The target was bacterial excinuclease ABC subunit C.

Target sequence: MFYTYIIYSESTDSYYTGYTSVGVESRVAKHNKGGNRSTKSGIPWQVVYCKSLRSKTEAIKWENFIKDQKSRQFIEKLINSEENECDIAQQ

Starting nanobody, numbered sequentially along the chain: QVQLVESGGGSVQAGGSLRLSCAASGNISSIKTMGWFRQAPGKEREGVAALDVSKGTTYYADSVKGRFTVSLDNAKNTVYLQMNSLKPEDTALYYCAAGPRPFEPLLLRPFIYKYWGQGTQVTVSA

The predicted pose of the binder on its target:
Amino acid sequence: MFYTYIIYSESTDSYYTGYTSVGVESRVAKHNKGGNRSTKSGIPWQVVYCKSLRSKTEAIKWENFIKDQKSRQFIEKLINSEENECDIAQQ
Amino acid sequence: QVQLVESGGGSVQAGGSLRLSCAASGNISSIKTMGWFRQAPGKEREGVAALDVSKGTTYYADSVKGRFTVSLDNAKNTVYLQMNSLKPEDTALYYCAAGPRPFEPLLLRPFIYKYWGQGTQVTVSA
């Protein structure tokens, strides 16, 4: 399974969009250990959006679409959408 | 549809207490989080206190911790905000809000809330 995810930093009040071919929790743990320079300043991060995709191509395509919107409002709409799998996986 | 009706607002002197109530009706089963927000003139609406309905856990803005308590009466579908040690800076229009997703780091953010009350005024004089 491939995943597109969004993580949130309460300390910087910012979002980061990524994709992963491994578990979202494992990928976010790497962010929180400082394994990605672009997210290092916002540690700690928490998952607020997750969507599973059947292929790497589709996960990257969705990630790029989200980033191309350059819109905090769009990200927040995704977080609230019925298609957000994040709270289902954690609840 | 969910309807939210606030009550309990009013005027008090600094150091006083008020208790706000918010009665929910309609499709109650869709509600997974409830919260209190406030808006002072010229300022943006800000989160005050919130509750995850299923876990019963509560969350507070730093400015109200130790002074305010949010609670839920499931039998009455009513959320309360007990406000103690009130300060003039607590003066605002207070809104009750309800939403379907209890994302812990976002519970004090207005955008995750789908349903809103009309607000009840709280005024704290020096």

All structures and binding outcomes described here were computed, and none was measured in an experiment.

The first step swapped R to K at position 101, L to Y at 106 and I to Y at 112, all in the binder's CDR3 loop. Predicted affinity was much lower. In the parent sequence, R101 had rested against target N84 and hydrogen-bonded to its backbone, L106 had lain against target Y8, and I112 had grazed target N80. The variant could not be placed reliably, and no single swap could be blamed.

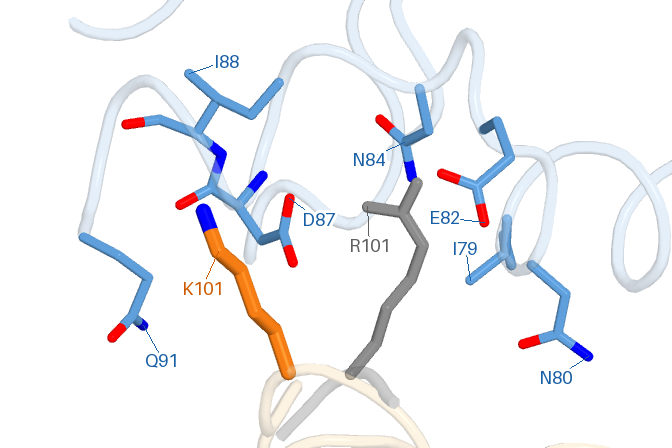
R to K at 101, overlaid on the parent pose near target N84, with the old side chain gray, the new one orange and target residues blue. The close-ups each come from a single predicted structure, whose polar contacts are dashed; some don't hold up in repeat predictions, and the text doesn't count them.

The next step combined R to N at position 101, P to T at 105 and L to N at 106, and gave far lower predicted affinity. Binder P105 and L106 had both touched target Y8, with P105 also meeting target Q46. Polar replacements may have suited the aromatic ring poorly, though no dependable pose emerged to show this.

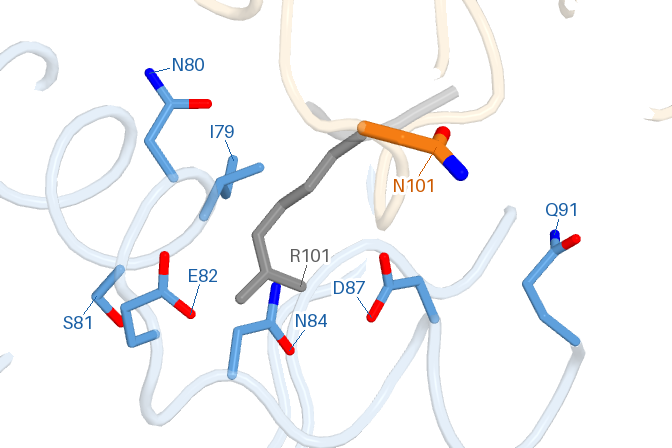
R to N at 101, overlaid on the parent pose near target E82 and N84.

Swapping F to W at position 103, F to M at 111 and I to L at 112 also lowered predicted affinity sharply. Binder F103 had nestled against target V48, I79, C86 and D87, and binder F111 against target E76 and I79. The replacements were all hydrophobic, yet the pose became uncertain, suggesting that shape mattered too.

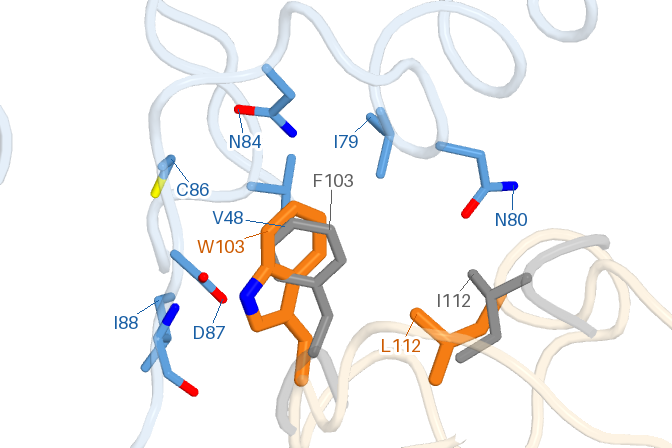
F to W at 103 and I to L at 112, with target V48, I79, N80 and C86.

With F to L at position 111 alone, predicted affinity was much lower. Besides its ring contacts, F111 had made a backbone hydrogen bond to target N80. Leucine offered the same backbone but gave no reliable pose, so the broad, flat ring probably helped seat this part of the loop.

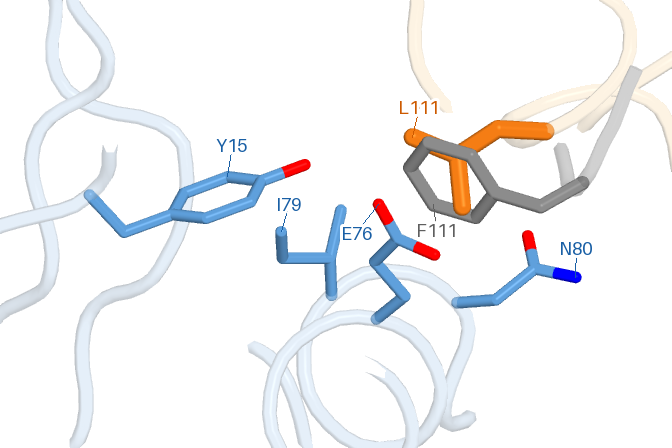
F to L at 111, with target Y15, E76, I79 and N80.

A lone swap of R to Q at position 101 left predicted affinity far below that of the parent sequence. Glutamine could still donate hydrogen bonds but was shorter and uncharged, and may have failed to reach the backbone of target N84. Its own contacts remained unresolved.

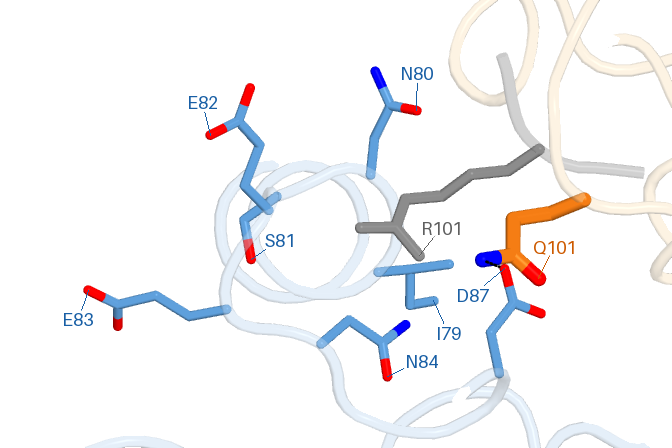
R to Q at 101, with target I79, E82 and N84.

Changing R to Y at position 109, also in CDR3, made predicted affinity much lower. R109 had formed salt bridges with target D13 and E76, despite lying near the positive target R72. A neutral ring could not replace those charge pairs, a likely reason why the variant found no convincing placement.

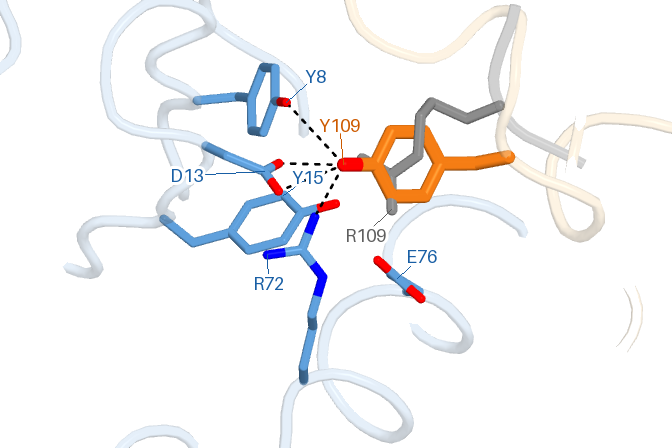
R to Y at 109, with target D13, R72 and E76.

The following step, R to L at position 101, brought a steep fall in predicted affinity. Leucine's side chain had no donor for the hydrogen bond to target N84, and the uncertain pose gave no sign that nonpolar contact could compensate.

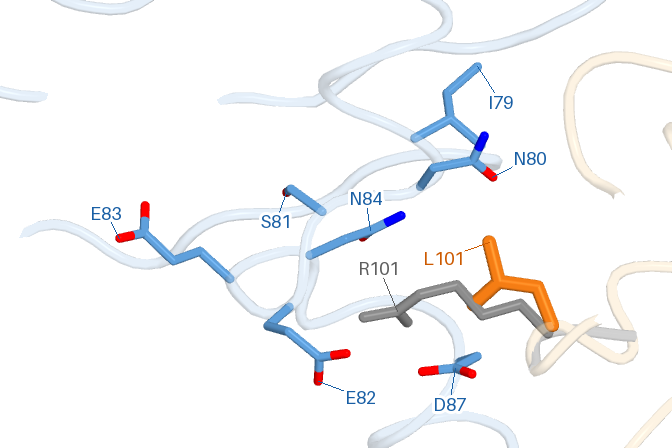
R to L at 101, overlaid on the parent pose near target S81 and N84.

For R to M at position 101, predicted affinity was again far lower, with no trustworthy pose. Methionine preserved much of arginine's flexible stalk but lacked its charged, hydrogen-bonding tip. Merely lying against target N84 therefore seemed insufficient.

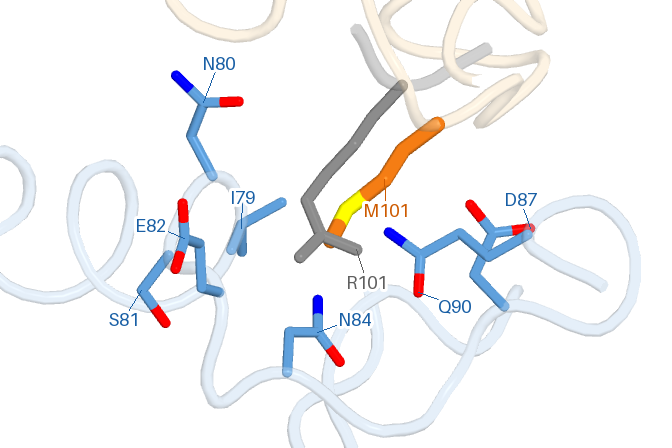
R to M at 101, with target E82, N84 and D87.

Together, R to L at position 101, P to Q at 105 and L to M at 106 gave much lower predicted affinity. The old contacts with target N84, Y8 and Q46 had no clear successors. Because L101 had been so costly alone, little could be learned about the other swaps.

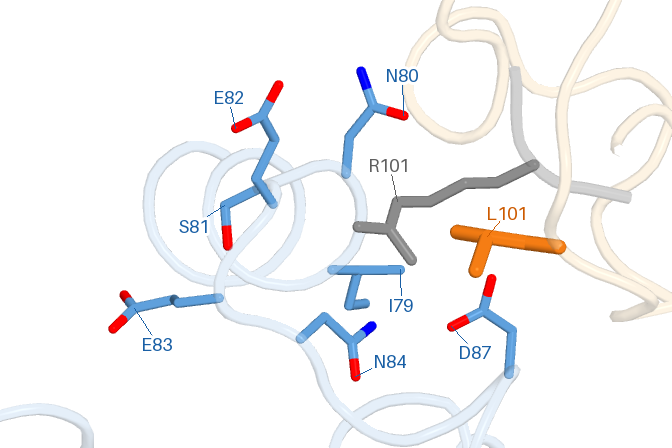
R to L at 101, with target I79, N80 and N84.

Next came R to K at position 101, F to Y at 103 and L to I at 106. Predicted affinity dropped greatly, and the binding geometry was left in doubt. Although each swap was conservative, lysine lacked arginine's forked tip, tyrosine added a hydroxyl to the ring that had met target V48 and I79, and isoleucine altered the branching beside target Y8. Any of these could have contributed.

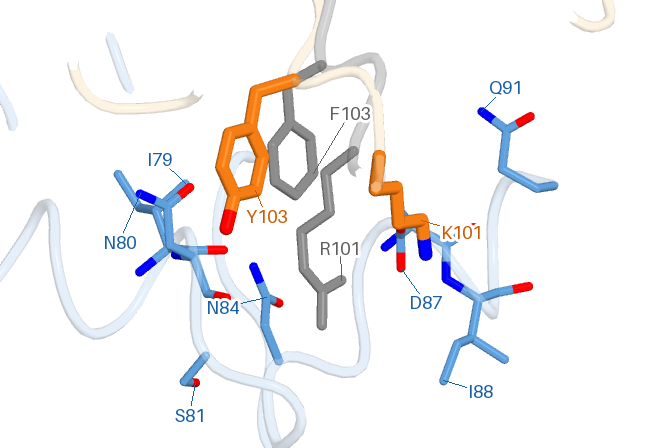
F to Y at 103 and R to K at 101, overlaid on the parent pose near target I79, N84 and D87.

When R to Q at position 101 was joined by R to S at 109 and F to H at 111, predicted affinity was far lower. No settled pose resulted. Q101 had already been costly alone; in addition, serine removed the charge facing target D13 and E76, and histidine offered target I79 a more polar ring.

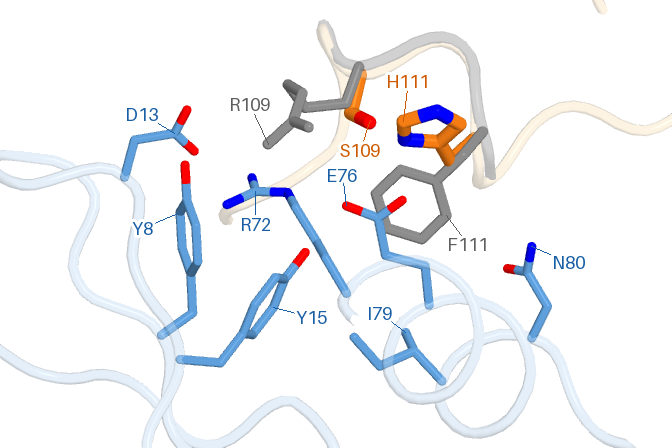
F to H at 111 and R to S at 109, overlaid on the parent pose near target D13, E76 and I79.

On its own, R to L at position 109 produced much lower predicted affinity. Like tyrosine, leucine could not form salt bridges with target D13 and E76 and left the complex poorly defined, pointing to a need for positive charge.

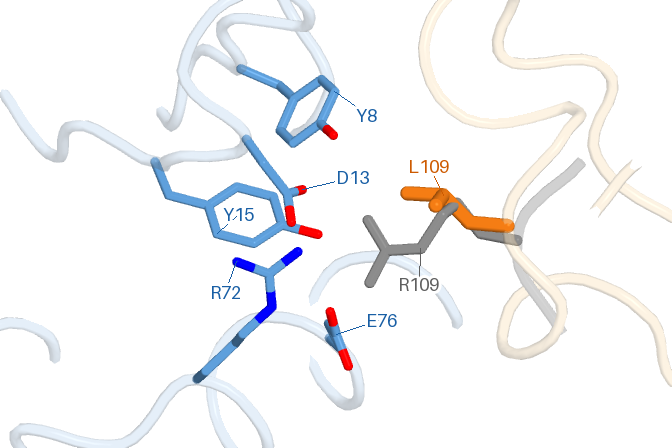
R to L at 109, with target D13, Y15 and E76.

A step of R to W at position 101, F to L at 103 and F to H at 111 lowered predicted affinity markedly. It replaced the arginine bonded to target N84 along with the phenyl rings touching target I79. Their separate effects could not be untangled, nor the new contacts assigned.

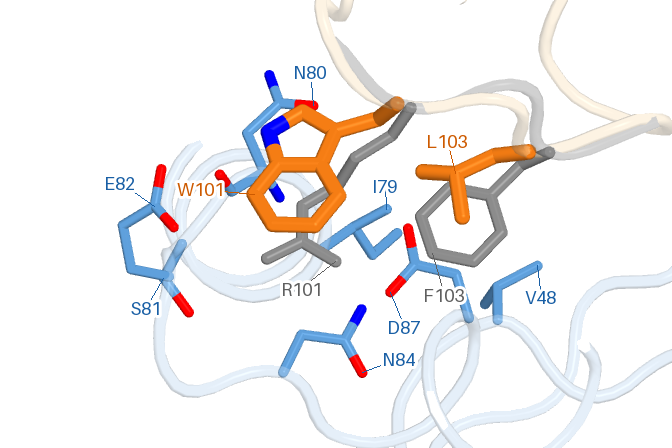
R to W at 101 and F to L at 103, overlaid on the parent pose near target V48, I79 and N84.

With R to K at position 109, predicted affinity was higher. Lysine kept the salt bridge to target D13, lost the one to target E76 and stayed near target R72. Elsewhere, binder R101 gained a hydrogen bond to the backbone of target I79, while binder F103 lost touch with target V48. Retained charge plausibly explained why lysine was tolerated where tyrosine and leucine were not, but these mixed changes did not clearly explain its advantage over arginine. This variant became the parent sequence.

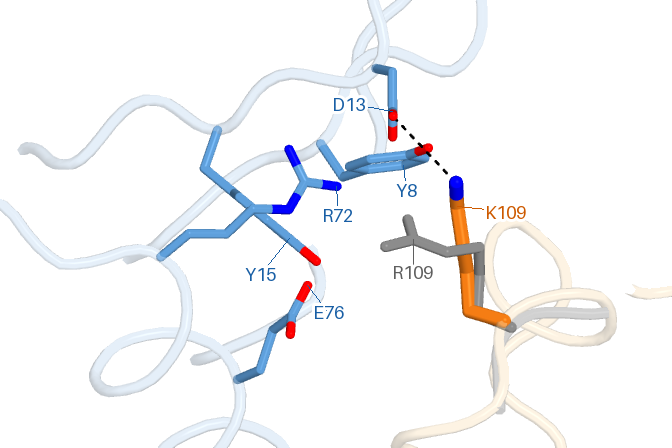
R to K at 109, with target D13, R72 and E76.

Repeating F to L at position 111 on the new parent sequence gave much lower predicted affinity. The ring had lain across target E76, I79 and N80, and leucine again yielded no credible pose. The preference for phenylalanine thus held with either basic residue at 109.

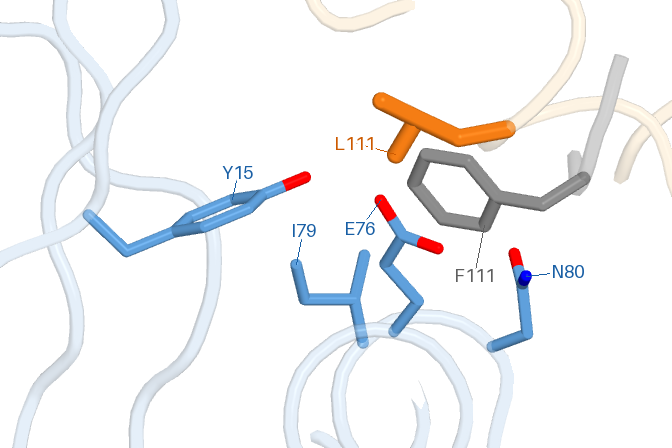
F to L at 111, with target E76, I79 and N80.

The next step swapped K to R at position 55 in CDR2, along with P to L at 100 and E to D at 104 in CDR3. Predicted affinity was much higher. K55 had touched target Q91, whereas R55 made no lasting contact. P100 and E104 had lacked stable partners, but L100 leaned on target E82 and D104 made a backbone hydrogen bond to target Q46.

The pose also shifted. Binder F103 regained target V48, binder L106 traded target V48 for Q46, binder K109 reached target E10, and binder P105 drew away from target Y8 and Q46. Removing a proline may have let the loop settle differently, but no swap was tested alone. All three were carried into the parent sequence.

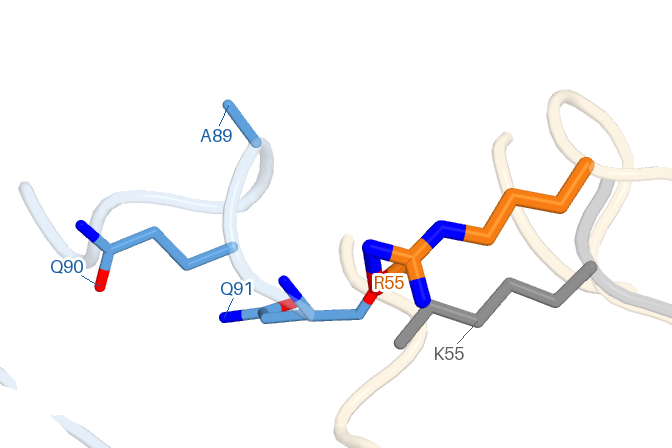
K to R at 55, with target A89, Q90 and Q91.

Swapping F to P at position 103 made predicted affinity far lower. F103 had covered target V48, I79 and C86, and the variant could not be positioned with confidence. Proline was probably too small to span that nonpolar patch, and may also have distorted the loop.

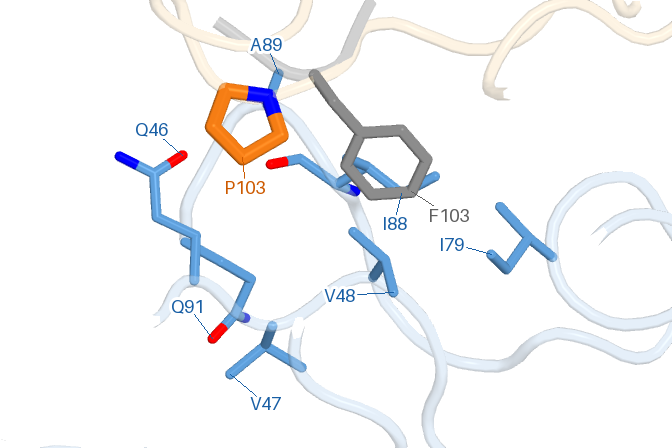
F to P at 103, with target V47, V48 and I79.

After K to L at position 32 in CDR1, R to N at 55 and P to S at 105, predicted affinity was lower. L32 reached target A89, whereas K32 had had no steady partner, and position 55 remained without one. S105 hydrogen-bonded to target Q46, which P105 had only brushed. These added contacts did not explain the decline, though losing proline's rigidity was one possible cause. The swaps were not kept.

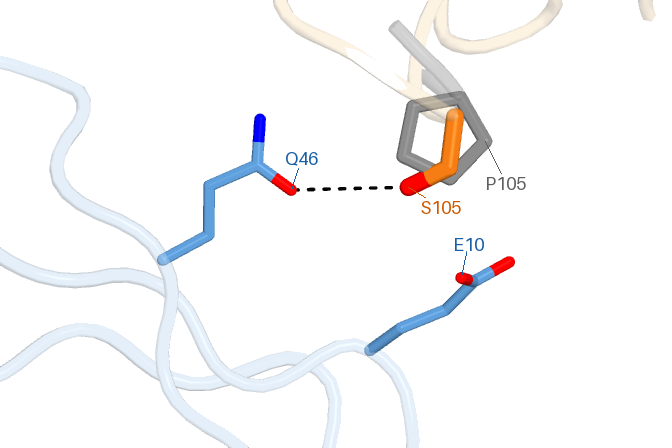
P to S at 105, with target E10 and Q46.

The best design overall carried R55, L100, D104 and K109, and its predicted affinity was much higher than that of the starting nanobody.

Final sequence: QVQLVESGGGSVQAGGSLRLSCAASGNISSIKTMGWFRQAPGKEREGVAALDVSRGTTYYADSVKGRFTVSLDNAKNTVYLQMNSLKPEDTALYYCAAGLRPFDPLLLKPFIYKYWGQGTQVTVSA

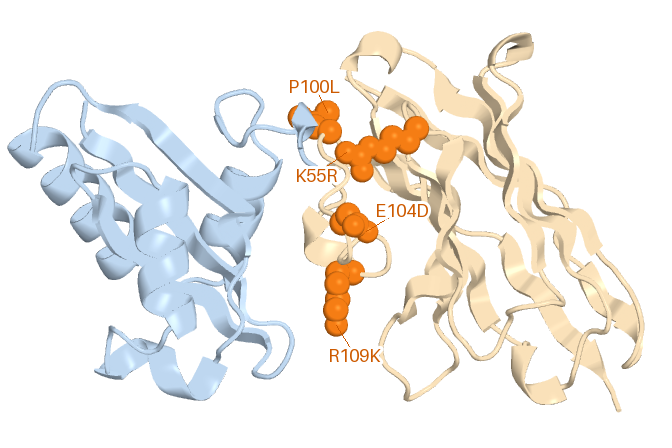
The whole final complex, with the target pale blue, the binder pale orange and side chains that differ from the start as orange spheres.

The predictions favored a binder that held this target through CDR3. In the confidently modelled final complex, binder F103 lay on target V48, I79 and C86, while binder F111 met target Y8, Y15, E76 and I79 and made a backbone hydrogen bond to target N80. Phenylalanine was preferred at both positions. Position 101 called for arginine, which hydrogen-bonded to the target backbone at I79, S81, E82 and N84. Position 109 called for a positive charge, preferably lysine, which ended in a salt bridge with target E10.

Around this core, binder L106 touched target Y8, E10 and Q46, and binder K114 touched target N80. Binder L100 and D104 added contacts with target E82 and Q46, though they were favored only as a set with R55. The predictions argued against neutral side chains at 101 or 109, proline at 103 and leucine at 111, and against assuming that extra contacts at the rim would improve a design.